Side-chain changes in a minibinder against a Fibrobacter phosphatase domain

The target is the tyrosine specific protein phosphatases domain-containing protein from Fibrobacter sp.

Target sequence: MPLINFSWVIPGKLAGTSMPGGYSGGTQSLQDDIGQLAAAGIRRLLSLELPDQSLSLLCKNAGMQWEYFHIPDFGIPENVDAFDGVINSVQQSIEQGDAVCVHCRAGIGRTGMVLTCIVGKLYMLGYDKAVDTVRRTRKALETPEQETFTKQYLSDYEQRI

Starting minibinder: VEELSEEDKEDVEETAEQLKDKPPEFQADYFFHLLMYHLRKKSPEAKNPKKDKESKELTKEIIEMIKKGVGSEEIIELIEKKLQ

A model of the two together, with the target as the first chain:
């Protein structure tokens, strides 16, 4: 059973997906989806919301690092400094050759916001160019609040031609 | 708020097929997010979804429609009306 809404934003480096397990209510569905991520080459999973099952052990058994950073549904990061730390850590993983996947529920709003921030940091792009890059491969960002946050986070890069 | 284009409707219909084996709760959540994305890109001023009583009741209605085998087209129409 394939993951819903999985795609590479940057081939072999950065991907997004929907909630592993898809609320299926069983460890096997979550385990199968984690196995698919590992088989695709994902080495680090960043969860913006927890599934119903324990994810830490399943990721470890699949050879994946796992990290949780909560972002409210349809919302933005609650602690921007902590968020910046997470983005910098993801950038570091990618630079070391470890592919990273981000997920929330649908993999559109919160995941799109985070992926856009990562792309902006990786390539020093302002919002318009960063979000265009992400949107070539997936639907991204759902709310004006998410758009505003992302624009502010990437504002240092806005004036480049 | 503009209606979904034919291209957007085709995307939602294809997604509905991919979701049909998932729990109704996941299907409802996914449809909310997908339609929010499509409607917001066309009308940035469209209302945000609410985590209030109305949103919870809408989600329950969508779950029941899915359990009864109601097609994605009726679900899309319900959500479009509520987001206006």
């Amino acid at each position: 059973m394939p993951l819903i809404n999985f795609s590479w934003v940057i081939p072999g480096k950065l991907a997004g997906t929907s909630m592993p397990g898809g609320y299926s209510g069983g460890t096997q569905s979550l385990q199968d989806d984690i196995g698919q991520l590992a088989a695709a080459g994902i080495r680090r999973l960043l969860s913006l919301e927890l599934p119903d099952q324990s994810l830490s052990l399943l990721c470890k058994n699949a050879g994946m690092q796992w990290e949780y950073f909560h972002i409210p549904d349809f919302g933005i990061p609650e602690n921007v400094d902590a968020f910046d730390g997470v983005i910098n850590s993801v950038q570091q993983s990618i630079e070391q050759g470890d592919a990273v996947c981000v997920h929330c529920r649908a993999g559109i709003g919160r995941t799109g916001m985070v992926l856009t921030c990562i792309v902006g940091k990786l390539y020093m792009l302002g919002y318009d160019k960063a979000v265009d890059t992400v949107r070539r491969t997936r639907k991204a960002l759902e709310t004006p609040e998410q758009e505003t946050f992302t624009k502010q986070y990437l504002s240092d890069y806005e004036q480049r031609i | 708020v503009e209606e979904l284009s034919e291209e957007d409707k085709e995307d939602v219909e294809e997604t509905a097929e991919q979701l049909k084996d998932k729990p109704p709760e996941f299907q409802a959540d996914y449809f909310f997010h997908l339609l929010m994305y499509h409607l917001r890109k066309k009308s940035p001023e469209a209302k945000n979804p609410k985590k209030d009583k109305e949103s919870k009741e809408l989600t329950k209605e969508i779950i029941e429609m899915i359990k009864k085998g109601v097609g994605s087209e009726e679900i899309i129409e319900l959500i479009e009306k509520k987001l206006q």

All structures and binding effects described here come from computation, and none has been measured.

The first trial assesses K22A+H33K, which is predicted to bind far less strongly than the template, the best design so far and initially the starting sequence. In the template, loop residue K22 rests against target I4, while H33 in the second helix hydrogen-bonds to target D73 and E142 and contacts F74 and A106. The variant has no reliable pose. Lysine suits the acids in charge, but may not reproduce the compact ring's bonding geometry.

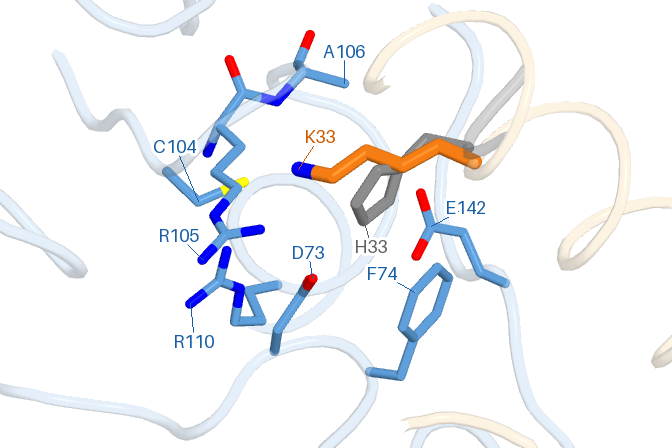
H33K, laid onto the earlier design's pose near target D73, F74 and E142, with the old side chain gray, the new one orange and target residues blue. These views use one predicted model apiece and draw its polar contacts as dashes; the discussion ignores those that don't recur across predictions.

With F26M+Y37E in place, the binder is expected to bind much worse. Both positions lie in the second helix, where F26 meets target I4, G22 and Y23, and Y37 covers target I108, K139 and A140. The variant cannot be placed with confidence, and losing either aromatic surface could be responsible.

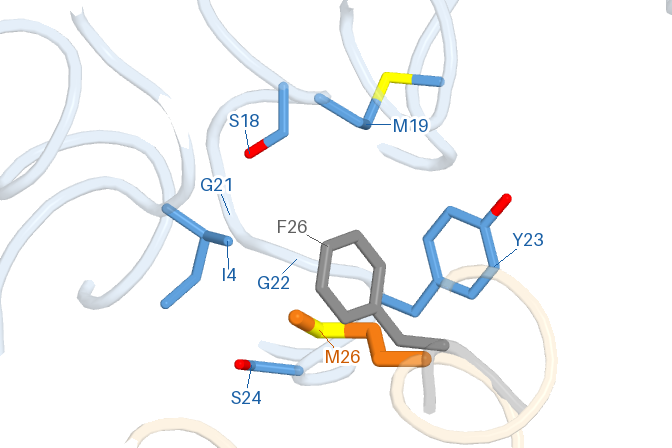
F26M, laid onto the earlier design's pose near target I4, G22 and Y23.

In the third trial, E25R+Y37W keeps predicted binding about steady. Binder E25, in the second helix, only grazes target Y23, whereas arginine lies against it. W37 retains the tyrosine's contacts with target I108, K139 and A140 and adds a hydrogen bond to the A140 backbone. This site seems to accept a larger aromatic ring, but the template is kept.

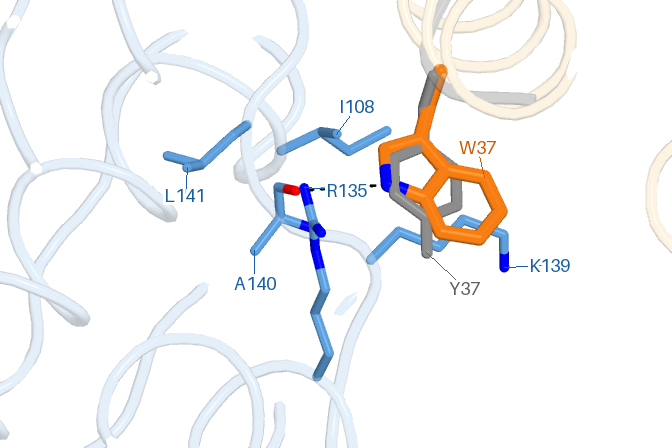
Y37W beside target I108, K139 and A140.

After E25P+M36F, the binder shows approximate parity with the template in computed affinity. Like the glutamate, P25 only brushes target Y23. In the second helix, F36 keeps the methionine's contact with target F74 and extends to E142 and T143, while binder R40 gains a salt bridge to target E147. The added contacts bring no clear advantage, and neither change is retained.

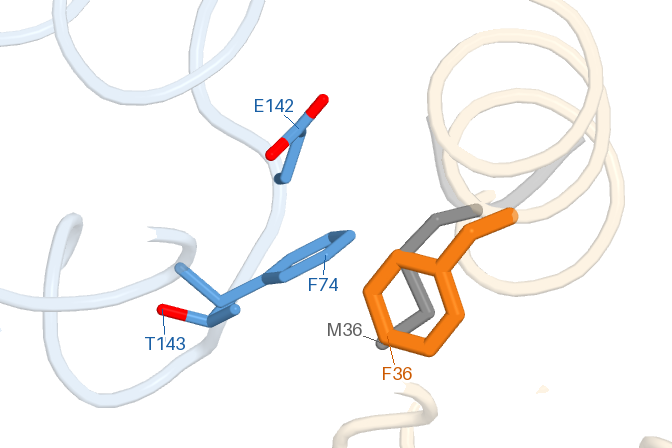
M36F beside target F74, E142 and T143.

For the modelled complex, Y37M+K51L is a strongly affinity-reducing pair, and no dependable pose emerges. Binder K51 is a loop residue that scarcely reaches target D73, so the more visible loss is the Y37 ring. Flexible methionine may cover target I108 and K139 less well, although removing a positive charge near D73 could also matter.

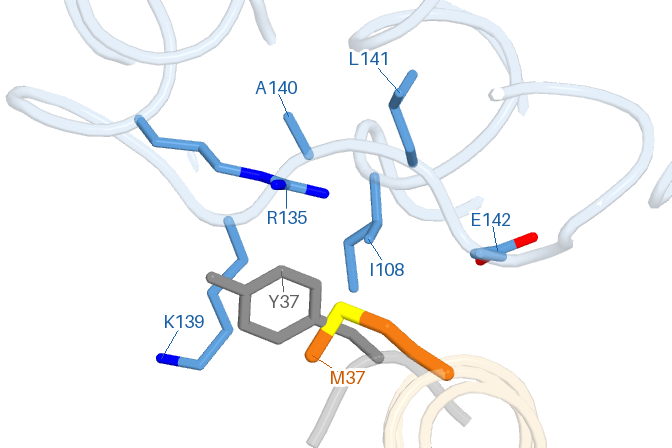
Y37M near target I108, K139 and A140.

P23L+H33N, applied to the template, yields a much looser binder in the prediction, again without a settled pose. Binder P23 normally sits in a loop against target Y23 and S24, and leucine would relax its backbone constraint. Asparagine at 33 can form hydrogen bonds, but may be unable to span target D73 and E142 as histidine does.

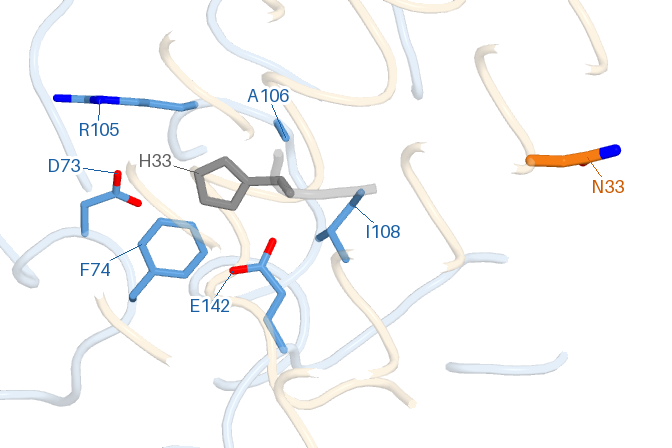
H33N, laid onto the earlier design's pose near target D73, F74 and E142.

The seventh trial assesses K22I+Y37T, which is computed to bind far less strongly than the template. Its placement is uncertain, so it is unclear whether I22 preserves the lysine's contact with target I4. Threonine at 37 is short and branched, and probably cannot cover the surface that tyrosine occupies at target I108, K139 and A140.

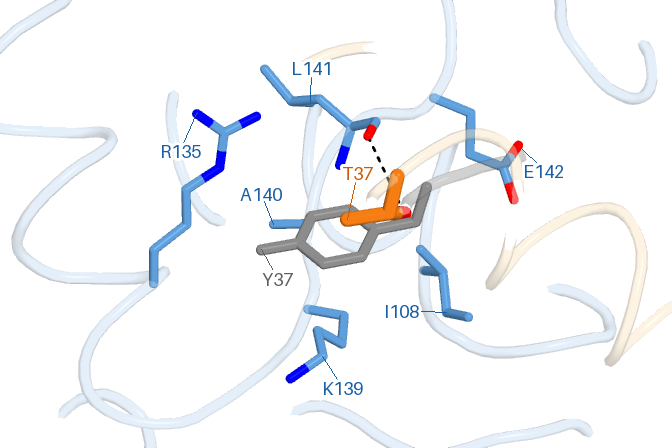
Y37T near target I108, K139 and A140.

With Y30E+L34Y, predicted binding is much worse and the pose is unresolved. In the template's second helix, Y30 touches target I4, N5 and A106, and L34 touches target I108 and K139. Glutamate would bring a charge to a largely nonpolar patch, and tyrosine might crowd the leucine's site. The trial does not separate these possibilities.

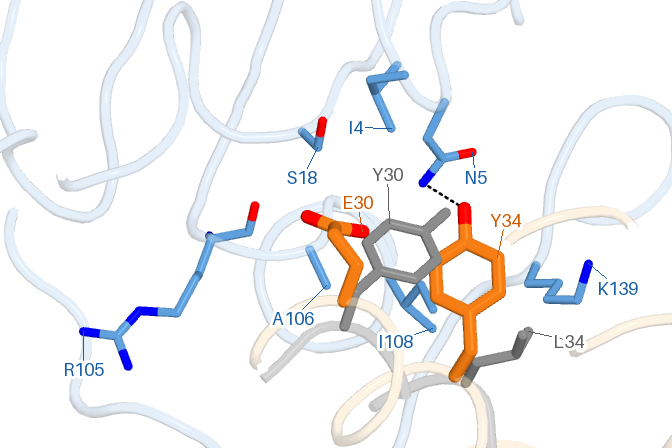
Y30E+L34Y near target I4, N5, A106, I108 and K139.

Here K22Q+D29G lowers predicted binding. Q22 keeps the contact with target I4 and adds a hydrogen bond to the backbone of target Y23. However, binder D29 had hydrogen-bonded to Y23 and formed a salt bridge with target R105, and glycine keeps only a faint touch on R105. Those losses, perhaps with destabilization of the second helix by glycine, plausibly outweigh the new bond.

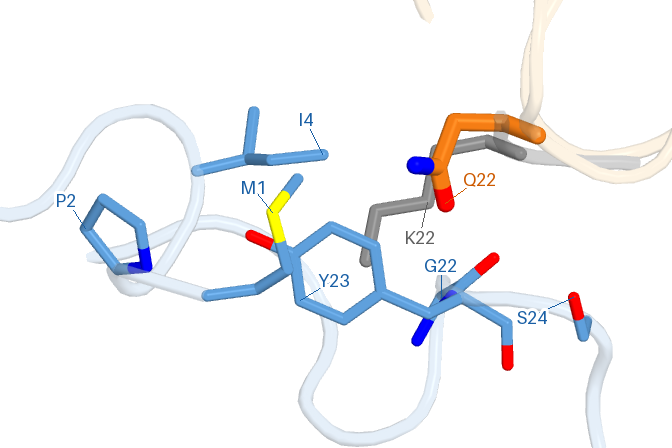
K22Q beside target I4, G22 and Y23.

After F26L+L34Q, the model indicates a large loss in affinity and gives no trustworthy pose. Leucine at 26 remains hydrophobic but lacks the flat face that phenylalanine presents to target I4, G22 and Y23. Glutamine at 34 puts a polar amide where leucine met target I108. Either change could weaken the nonpolar part of the interface.

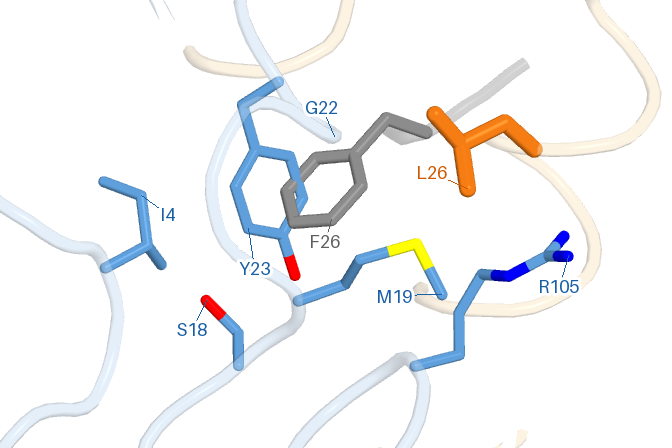
F26L near target I4, G22 and Y23.

H33Y+K51L is predicted to be strongly affinity-reducing, with the binder's position left undetermined. Tyrosine keeps a ring at 33, but is longer than histidine and probably fits poorly between target D73 and E142. The peripheral K51L, near D73, has now accompanied two large losses without being tested alone.

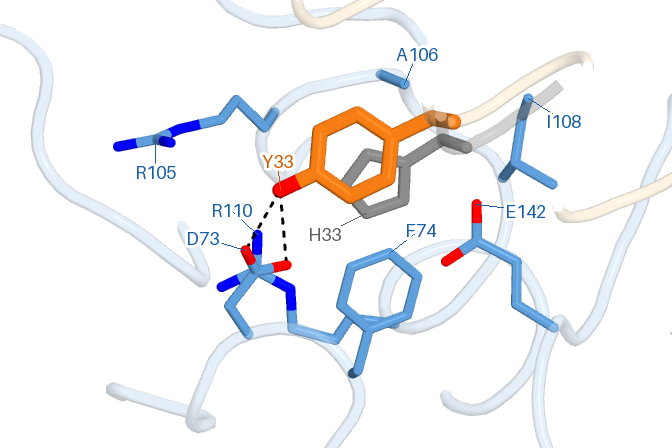
H33Y near target D73, F74 and E142.

Q18K+F31L yields a tighter binder in the prediction and becomes the template. Position 18, in the first helix, only skims target I4 before and after, and position 31, in the second, makes no stable target contact in either form. Elsewhere, binder D21, D29 and Y30 gain close contact with target M1, R105 and S18, respectively. The changed residues' own contacts do not explain the gain, which may reflect a small adjustment of the fold.

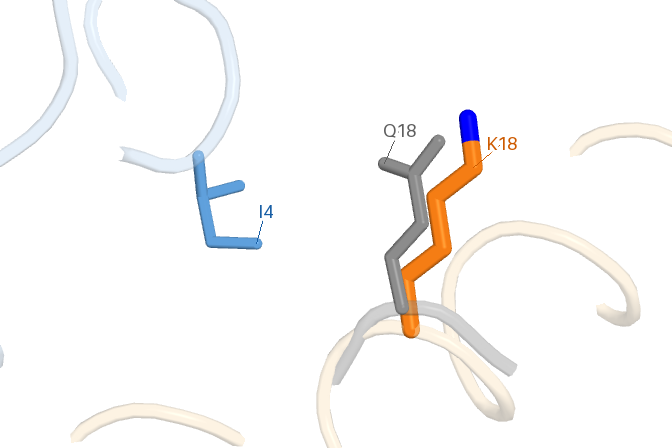
Q18K near target I4.

The thirteenth trial assesses E25D+H33Y, which is expected to bind far less strongly than the new template. D25 stays against target Y23 and adds a hydrogen bond to S24. Y33 still bonds to target D73 but loses E142, and binder L34 loses its contact with target I108. This supports the inference that histidine is valuable because it engages both acids without disturbing its neighbors.

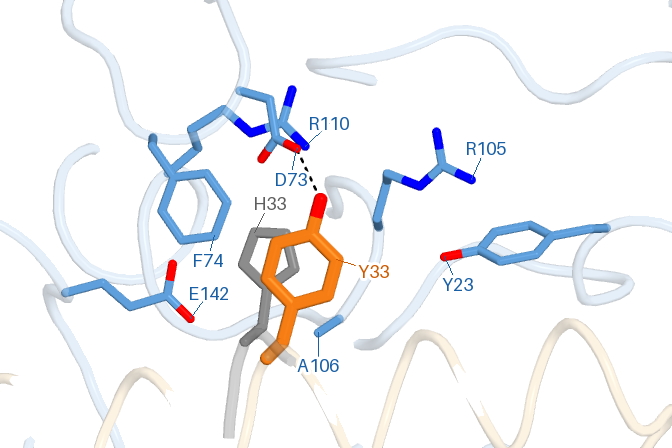
H33Y among target D73, F74, R105, A106 and E142.

With Y30I+Y37E in place, the binder is modelled as binding worse. I30 keeps target A106 but gives up the tyrosine's contacts with I4, N5 and S18. E37 still touches target I108 and K139, but loses A140 and forms no salt bridge with the lysine. A complementary charge thus appears a poor substitute for the ring, although the paired change may contribute.

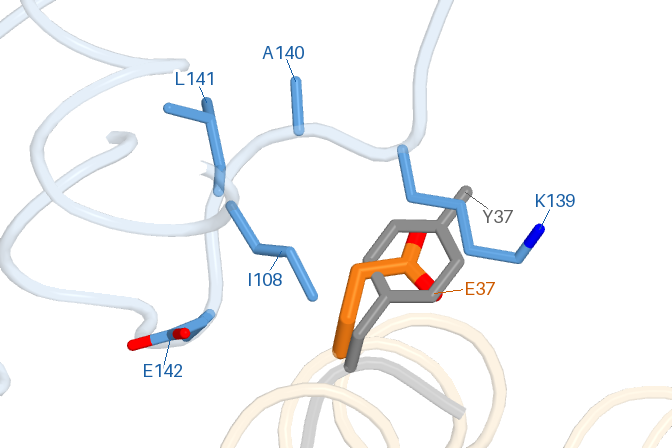
Y37E near target I108, K139 and A140.

Here Y30V+K41M raises predicted binding, and both changes enter the template. V30, like the earlier isoleucine, retains only target A106, so the wider reach of Y30 appears dispensable. In the second helix, K41 had no lasting target contact, whereas M41 lies against target R135. Replacing lysine plausibly removes repulsion and offers a nonpolar surface to the arginine's stem. Binder R40 also gains a salt bridge to target E147, but neither change can be credited alone.

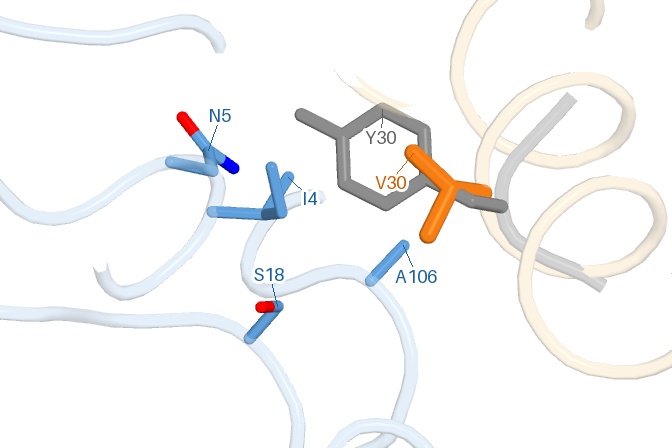
Y30V near target I4, N5, S18 and A106.

After F32Y+H33R, the binder shows a computed loss in affinity relative to the template. Binder F32, in the second helix, touches target F74, and tyrosine loses that contact. R33 forms salt bridges with target D73 and E142, but also approaches the like charges of R105 and R110, while binder L34 again parts from target I108. Repulsion and bulk may offset the new salt bridges.

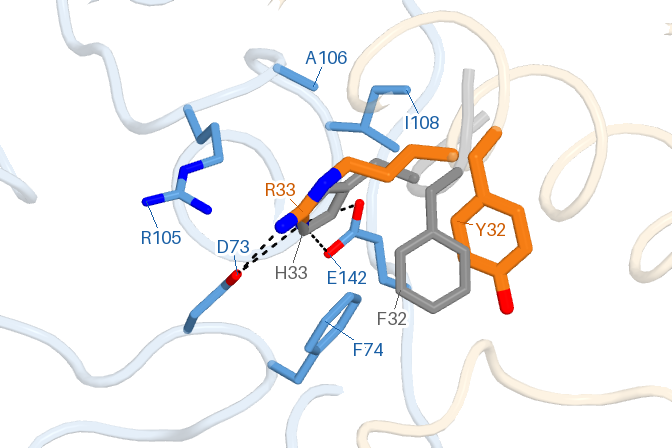
F32Y+H33R near target D73, F74, R105 and E142.

F32L+M41Y is predicted to be affinity-reducing. L32 preserves the contact with target F74, and Y41 stays against target R135 while adding hydrogen bonds to it and to the L141 backbone. However, binder R40 loses its salt bridge to target E147, and binder N48 leaves target T143. The new bonds may come at the expense of neighboring interactions, or leucine may complement F74 less well than phenylalanine.

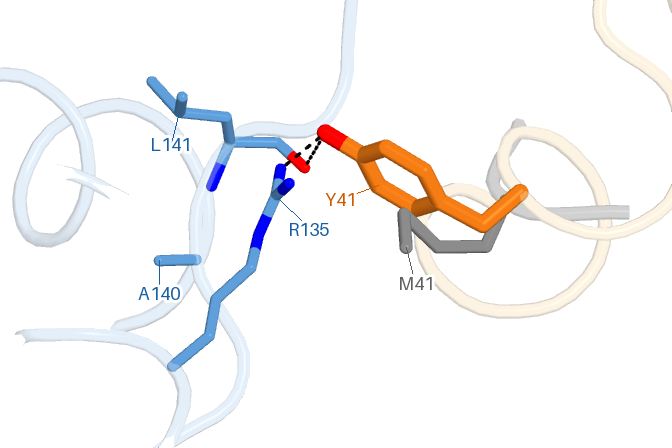
M41Y beside target R135, A140 and L141.

The best design overall carries Q18K+Y30V+F31L+K41M. It has a confidently modelled interface and is predicted to bind far better than the starting design.

Final minibinder: VEELSEEDKEDVEETAEKLKDKPPEFQADVLFHLLMYHLRMKSPEAKNPKKDKESKELTKEIIEMIKKGVGSEEIIELIEKKLQ

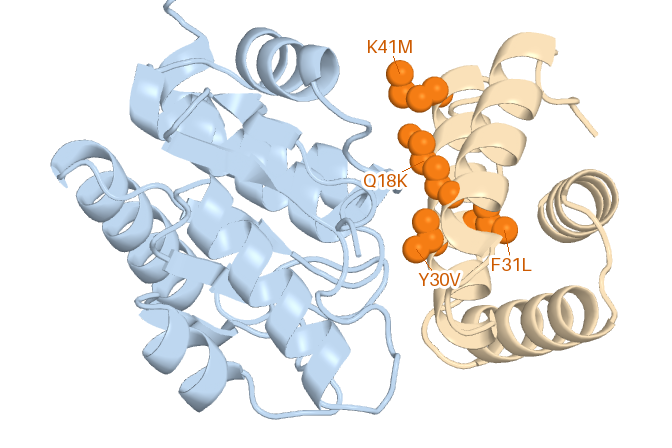
The whole final complex, with the target pale blue, the binder pale orange and side chains that differ from the start as orange spheres.

The predictions favor an interface carried by the binder's second helix, although every trial pairs two changes, so individual preferences remain inferences. At its center, they favor H33 between target D73 and E142, since every variant with lysine, asparagine, tyrosine or arginine there fares worse. They also favor F26 against target I4 and Y23, D29 paired with target Y23 and R105, L34 against target I108, and a large aromatic residue at 37, tyrosine or tryptophan, over target I108, K139 and A140.

Around this core, the favored binder has valine at 30 facing target A106, F32 and methionine or phenylalanine at 36 beside target F74, R40 near target E147, and methionine at 41 against target R135. The loop keeps K22 and P23, and K18 and L31 accompany a gain despite little direct contact, while position 25 tolerates quite different residues. The predictions argue against removing the rings at 26 and 37, placing glycine at 29 or glutamate at 30, or putting a bulky or polar residue at 34. Added hydrogen bonds and salt bridges bring no predicted benefit in the variants that also give up established contacts.